Residue replacements in a nanobody against a DUF2442 protein

The target was a bacterial DUF2442 domain-containing protein.

Target sequence: MSFMKRTRMKQARIVSVKPVAESGRLSIGWQDGTEDSVDIRDLLGRLKGLAPLRRAATFRRAKVGQWGWSVVWPGRRDIGAETLWRLAREQAGDIMPTQAFRQWRSTNGLTLDGAAQALGLSRRIVAYYDSGTRMIPKTVWLATMGYDSSRRKRAA

Starting nanobody, numbered sequentially rather than by an antibody scheme: EVQLVESGGGLVQPGGSLRLSCTASGMTSGIVLMGWYRQAPGNQRELAATIFPYGYIRYADSVKGRFTISRDKNTVYLQMNSLKPEDTAVYYCHLRYFGSDGSIASYWGQGTQVTVSS

A model of the two together, with the target as the first chain:
Amino acid sequence: MSFMKRTRMKQARIVSVKPVAESGRLSIGWQDGTEDSVDIRDLLGRLKGLAPLRRAATFRRAKVGQWGWSVVWPGRRDIGAETLWRLAREQAGDIMPTQAFRQWRSTNGLTLDGAAQALGLSRRIVAYYDSGTRMIPKTVWLATMGYDSSRRKRAA
Amino acid sequence: EVQLVESGGGLVQPGGSLRLSCTASGMTSGIVLMGWYRQAPGNQRELAATIFPYGYIRYADSVKGRFTISRDKNTVYLQMNSLKPEDTAVYYCHLRYFGSDGSIASYWGQGTQVTVSS
Repeated sequence: MSFMKRTRMKQARIVSVKPVAESGRLSIGWQDGTEDSVDIRDLLGRLKGLAPLRRAATFRRAKVGQWGWSVVWPGRRDIGAETLWRLAREQAGDIMPTQAFRQWRSTNGLTLDGAAQALGLSRRIVAYYDSGTRMIPKTVWLATMGYDSSRRKRAA
Repeated sequence: EVQLVESGGGLVQPGGSLRLSCTASGMTSGIVLMGWYRQAPGNQRELAATIFPYGYIRYADSVKGRFTISRDKNTVYLQMNSLKPEDTAVYYCHLRYFGSDGSIASYWGQGTQVTVSS
């Protein structure tokens, strides 16, 4: 039985990219006419195959990949457009960053099971959010805020 | 209605320090992030620092190690140490928050001038 991963996909096609090596950012033009400035320095630090992009000369060679599905660099290095779109949304505060979810859980002293109980979700789904495997829905973000409000009232 | 009250700018010598503050009020729901962007004359507004609830923080590389952002409820602070002439800019408080209609909105402060010169 083949498993098809279903992600709620926005068409995240890139039409232009301008690297800003001094800050580790990509200025990205999207197909829908919007633009984002995306900081990828954390991603470069986490993914070993992308480490050479820390050098400014290499970073500046960013180009739009085939059909706009990625940004590419020499040496078969790329970052998918969906990944960049997600980072842009997280950095703009449009969706909850994975690190913000991890820090919410840590600050409240919650295990993955504890967070699942607190949010009314399965442990498996919470694990996906905590690992960054899935985008965190707005409803979950609001639930973390609601959990904190309830906790403050009890502590008072 | 949302309001931002900014303070703390001024003129300092290189190597000096300043502390900016910004207090948000009037939101009907929760704060998504707060932070500081800066704009030098002739340049586009650029990130200096942002902070999400629970302490997830992003800094521009140019200020890392010298600036510290912190947040206490609806107030964000930017401690700026070891200031350099290139830090001269108008610093804008930035708020992202959940509006009453469930959308995520932006609100910008009027800006605070920081000038670093001998």

All structures and effects on binding were computed, and none was measured.

The first variant made four replacements, Y54I+Y56Q+R96N+G102E, in the starting design, which served as the reference, meaning the best design so far. In the binder's CDR2 loop, Y54 had rested against target Q103, W104 and D148, with a hydrogen bond to D148, while Y56 had covered target P97, Q99 and A100 and bonded to Q103 through its backbone. In CDR3, R96 had formed a salt bridge with target D94 and a hydrogen bond to the backbone of A92, and the backbone of G102 had bonded to target K138. Predicted affinity fell sharply. The variant could not be placed reliably on the target, and the loss could not be assigned to any one replacement.

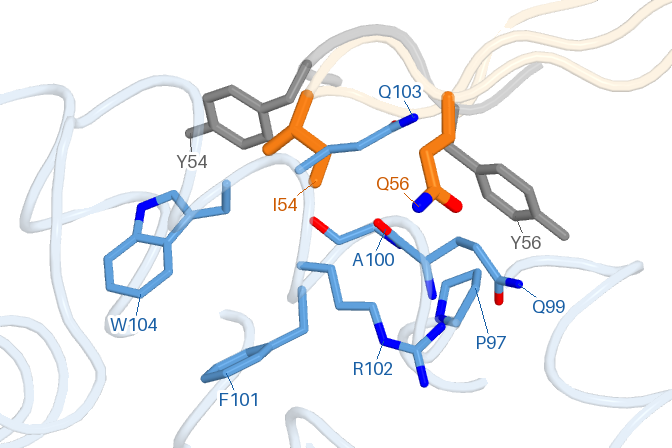
Y54I and Y56Q are overlaid on the reference pose near target P97, Q99, A100, Q103 and W104, with old side chains in gray, new ones in orange and target residues in blue. Dashes in these pictures mark polar contacts in a single prediction; the discussion ignores those that don't recur across predictions.

Y56W changed only the CDR2 tyrosine that had lain across target P97, Q99 and A100. It was predicted to be severely damaging, and no dependable complex emerged. Tryptophan is also aromatic, but it is larger and lacks the hydroxyl, so aromatic character alone was apparently not enough here.

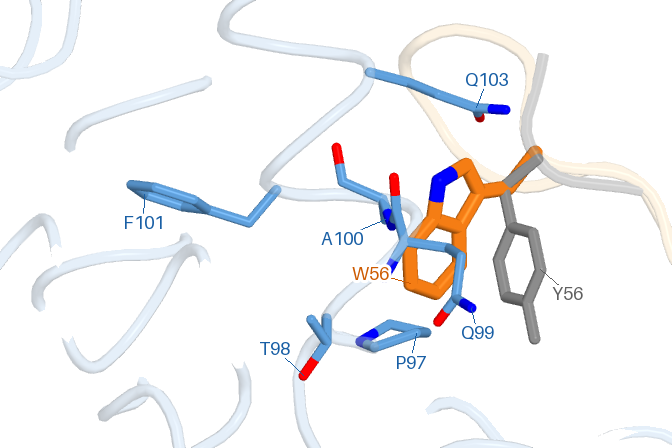
Y56W is overlaid on the reference pose beside target P97, Q99, A100 and Q103.

R58L+Y59E altered two neighbors in CDR2. Binder R58 had touched target D39 and Q91, forming a salt bridge with D39 but also sitting near the positive charge of target R25. Binder Y59 had made no lasting contact. The pair was computed to be favorable and became the reference. L58 kept the contact with target Q91, while E59 found no consistent partner. Elsewhere, binder F52 reached target Q91 and binder I104 reached target K138, although binder Y56 lost target A100. Relief from repulsion by R25 may have outweighed the lost salt bridge, but neither replacement was tested alone.

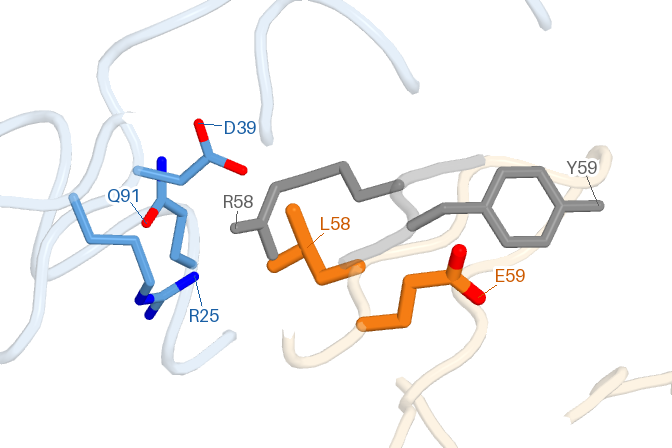
R58L+Y59E is shown with target R25, D39 and Q91.

G99S added a small polar side chain to a CDR3 glycine that had no regular contact with the target. It was predicted to be tolerated, with essentially no change, and was not carried forward. The serine did not engage the target either, which probably explained the indifference.

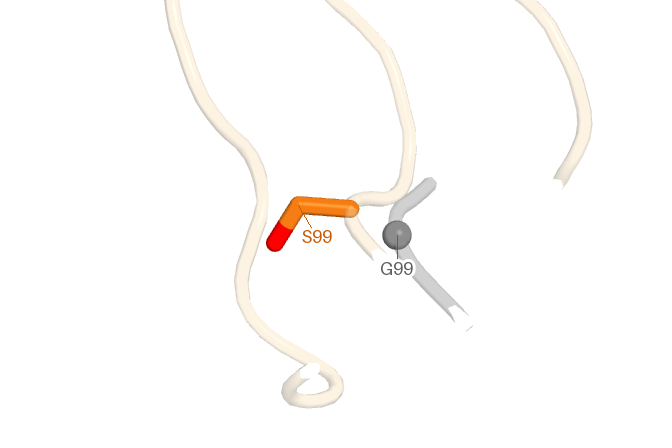
G99S is shown with no target residue near enough to be drawn.

Y54W enlarged the CDR2 ring that had sat against target Q103, W104 and D148. The replacement was computed to be strongly unfavorable, and the binding arrangement became uncertain. The larger ring may have fitted poorly, and it had no hydroxyl with which to reproduce tyrosine's hydrogen bonding.

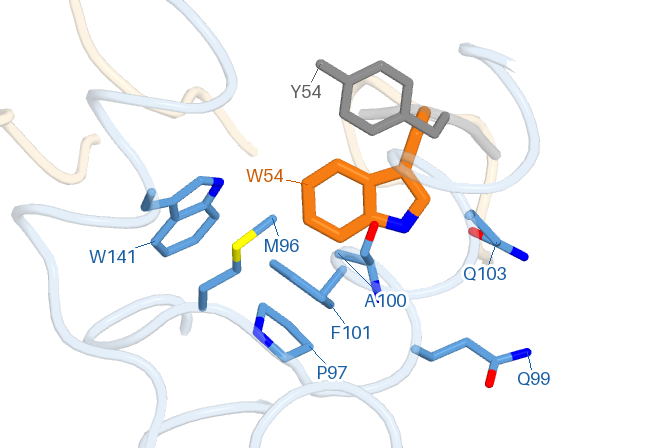
Y54W is overlaid on the reference pose among target M96, P97, A100, Q103 and W141.

Y56H+R96N involved both loops. In the reference, binder Y56 had leaned on target P97 and Q99, and binder R96 had held target D94 and the backbone of A92. A steep fall in predicted affinity followed, with no trustworthy model of the contacts. Histidine offers a smaller ring, and neutral asparagine cannot form a salt bridge, so either replacement or both could have been responsible.

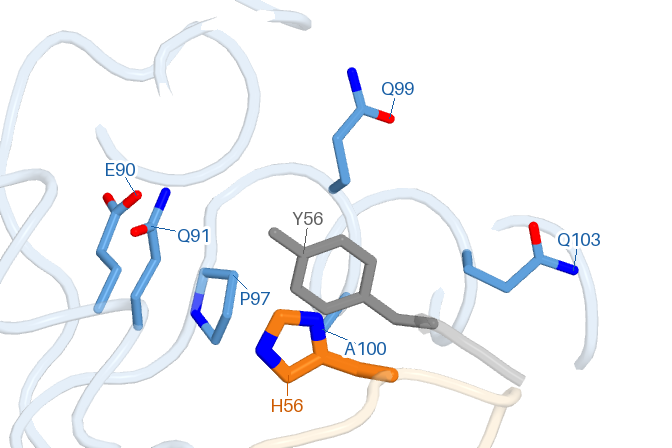
Y56H is shown near target Q91, P97, Q99, A100 and Q103.

R96Y replaced only the CDR3 arginine that had paired with target D94 and bonded to the backbone of A92. This was predicted to be highly damaging, and the nanobody had no well-defined position on the target. Tyrosine can donate a hydrogen bond but carries no positive charge, which suggested that the salt bridge was an important anchor.

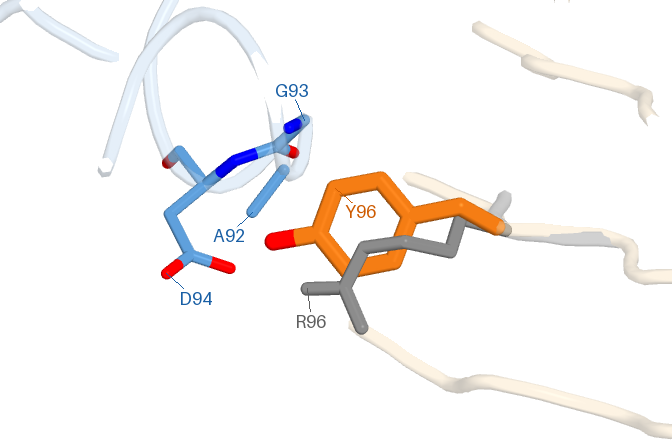
R96Y is overlaid on the reference pose next to target A92, G93 and D94.

F98I put a branched aliphatic side chain in place of the CDR3 ring that had nestled among target K138, W141, L142 and M145. Predicted affinity fell. Isoleucine still reached L142 and M145 but no longer K138 or W141, and binder V32 and F52 both lost contact with target G93. This helical surface seemed to need the breadth of the flat ring as well as its hydrophobicity.

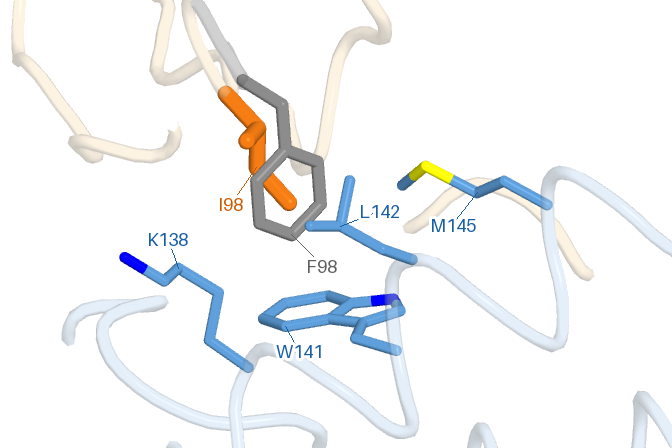
F98I is shown against target K138, W141, L142 and M145.

V32A+F98Y shortened the CDR1 valine that had touched target G93 and W141, and added a hydroxyl to the CDR3 ring lying on K138, W141, L142 and M145. The combination was computed to be very unfavorable and gave no credible bound structure. Alanine may have left a gap beside target W141, or the hydroxyl may have been poorly accommodated on a largely nonpolar patch. The variant did not separate these possibilities.

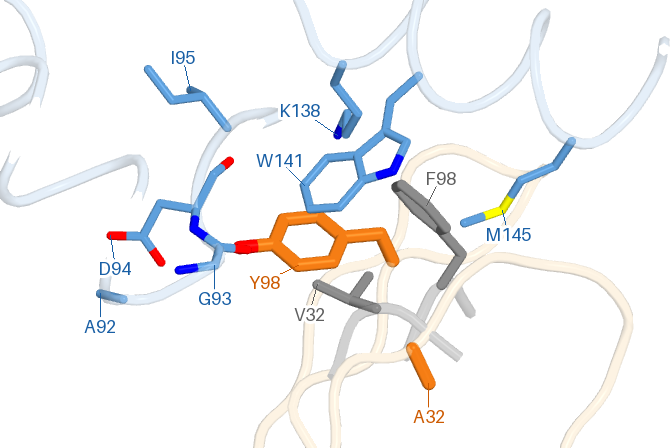
V32A+F98Y is overlaid on the reference pose near target G93, D94, K138, W141 and M145.

Y56N exchanged the CDR2 ring on target P97 and Q99 for a short amide. Predicted affinity fell far below that of the reference, and the new contacts could not be established. Aromatic rings stack well on proline, and asparagine probably could not replace that surface. Taken with Y56W, this suggested a site closely matched to the size and shape of tyrosine.

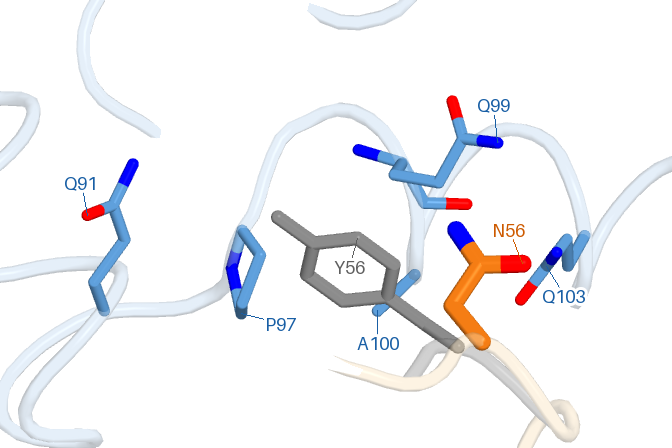
Y56N is overlaid on the reference pose beside target P97, Q99, A100 and Q103.

G55I introduced a bulky side chain between the binder's Y54 and Y56, where glycine had only grazed target Q103. It was computed to be unfavorable. Isoleucine made similarly slight contact with Q103, so the contacts did not explain the loss. One possibility was that CDR2 needed a backbone conformation that glycine adopts more easily than other residues.

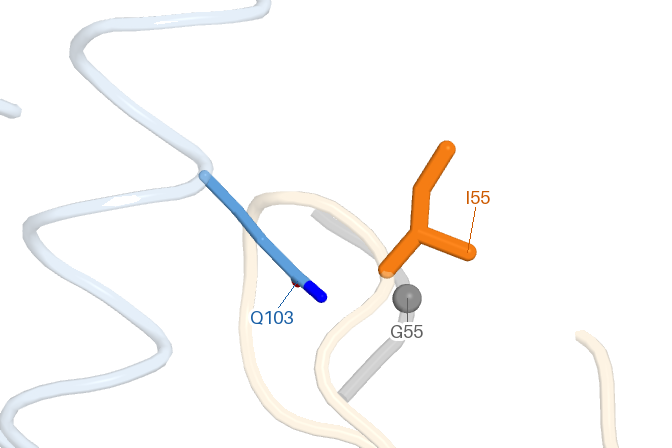
G55I is shown with target Q103.

G55P placed proline at the same glycine, on the fringe of target Q103. The change was predicted to be severely damaging, leaving no reliable placement of the binder. Proline restricts the backbone more than isoleucine does and removes its amide hydrogen, so both results were consistent with a loop shape that depended on glycine.

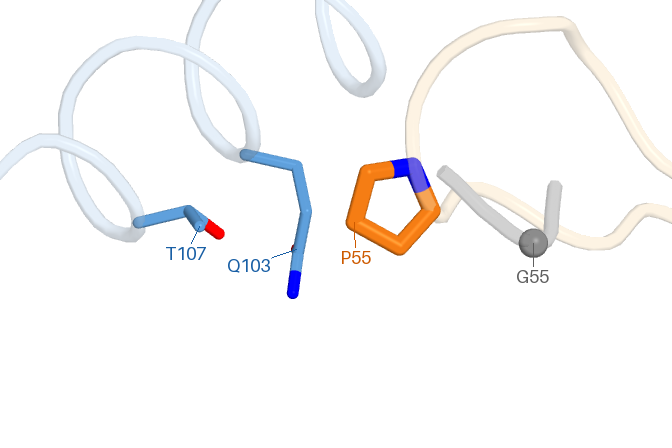
G55P is shown near target Q103 and T107.

T28I+P53S+I104L+A105V spanned all three binder loops. T28 in CDR1 and A105 in CDR3 had made no persistent contact, P53 in CDR2 had brushed target Q103 and M145, and I104 in CDR3 had rested on target D94 and K138. The set was predicted to be advantageous, and all four replacements entered the reference. I28 and V105 remained without steady partners, S53 lightly touched target A100 and M145, and L104 kept D94 but lost K138.

Unchanged residues shifted too. Binder Y54 gained target M96 and traded its hydrogen bond to D148 for one to T144. Binder V32 exchanged target G93 for M145, and binder F52 lost target W141. Removing the proline might have let CDR2 settle differently, but no single replacement could be credited.

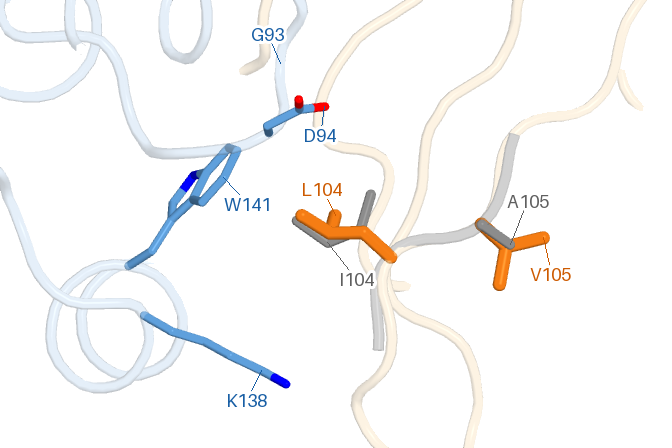
I104L and A105V are shown with target G93, D94, K138 and W141.

G30R gave a long side chain to a CDR1 glycine that had scarcely reached target M145. Predicted affinity rose, and this variant became the reference. R30 lay against M145, while binder F52 regained target W141 and binder S53 formed a hydrogen bond to it. In exchange, binder V32 lost target M145, binder F52 lost target G93, and binder R96 lost a hydrogen bond to the backbone of G93. Arginine made no salt bridge here, so the benefit plausibly came from its long side chain covering the methionine and from the adjusted fit around W141.

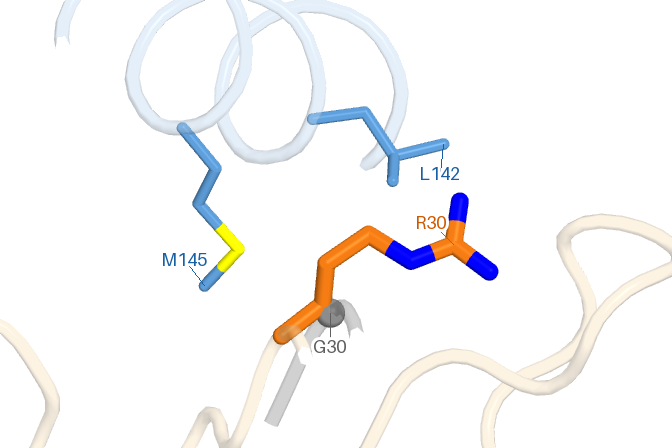
G30R is shown beside target L142 and M145.

Y54R replaced a CDR2 tyrosine that by then sat among target M96, A100, Q103, W104 and T144, with hydrogen bonds to T144 and the backbone of M145. It was computed to be strongly unfavorable, and no convincing complex was obtained. A flexible, charged side chain probably suited this partly hydrophobic site poorly. As with Y54W, bulk and the ability to donate a hydrogen bond did not make up for the loss of tyrosine.

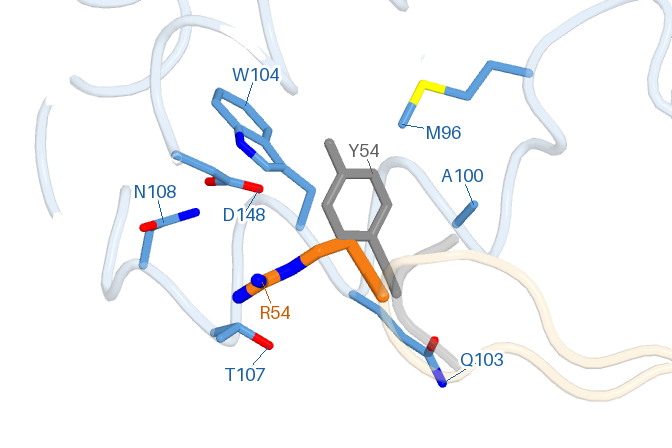
Y54R is shown among target M96, A100, Q103, W104 and D148.

Y54F+L58D removed the hydroxyl from that same tyrosine, which had bonded to target T144 and M145, and put an acid where binder L58 had touched target D39 and Q91. Predicted affinity fell a long way, and the bound geometry was left unresolved. Lost hydrogen bonding at position 54 and repulsion between the new aspartate and target D39 were both plausible causes, but they could not be told apart.

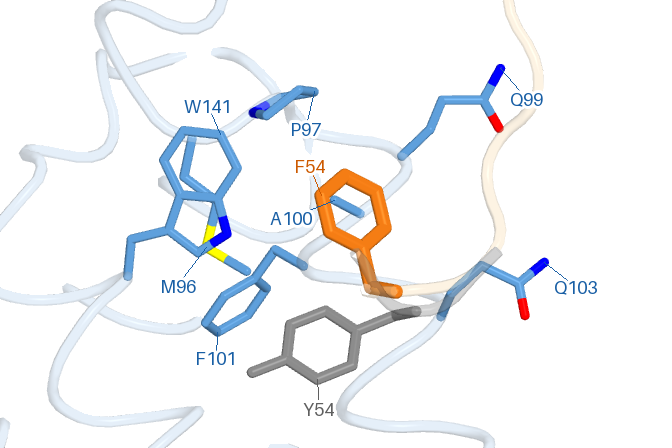
Y54F is overlaid on the reference pose among target M96, P97, A100, Q103 and W141.

R96H shortened the CDR3 side chain that still formed the salt bridge to target D94. This was predicted to be very damaging, with no dependable structure from which to read contacts. Histidine is mostly uncharged at neutral pH, so, like tyrosine before it, it probably lacked the combination of charge and reach that arginine supplied.

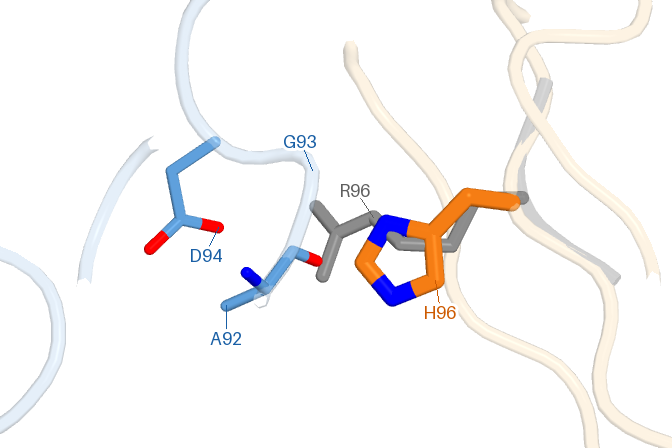
R96H is overlaid on the reference pose next to target A92, G93 and D94.

The best design overall was the reference established by G30R. It carried T28I+G30R+P53S+R58L+Y59E+I104L+A105V and was computed to be far more favorable than the starting nanobody, with a confidently modelled interface.

Final sequence: EVQLVESGGGLVQPGGSLRLSCTASGMISRIVLMGWYRQAPGNQRELAATIFSYGYILEADSVKGRFTISRDKNTVYLQMNSLKPEDTAVYYCHLRYFGSDGSLVSYWGQGTQVTVSS

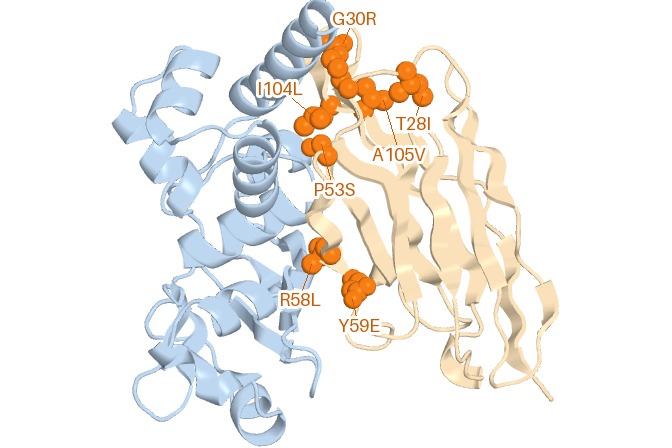
The whole final complex is shown with the target in pale blue, the binder in pale orange and the side chains that differ from the start as orange spheres.

Against this target, the predictions favored keeping a core that was present from the start. It consisted of tyrosine at binder position 54, fitted among target M96, A100, Q103 and W104 and hydrogen bonded to T144; tyrosine at 56, over target P97 and Q99; arginine at 96, paired with target D94; and phenylalanine at 98, on the target helix bearing K138, W141, L142 and M145. Glycine was preferred at 55, probably for the sake of loop shape. Binder V32 and F52 on target W141, binder D61 paired with target R41, and the backbone of binder G102 bonded to target K138 supported the modelled interface, although none was tested alone.

The predicted gains came from around that core. Arginine at binder position 30, against target M145, was the only one isolated by a single replacement. Neutral leucine at 58, near the target's oppositely charged R25 and D39, serine at 53 and leucine at 104 were favored as members of groups. The predictions argued against resizing the core aromatic side chains, removing the positive charge facing target D94 or stiffening the loop at position 55 and, less certainly, against placing an acid beside target D39.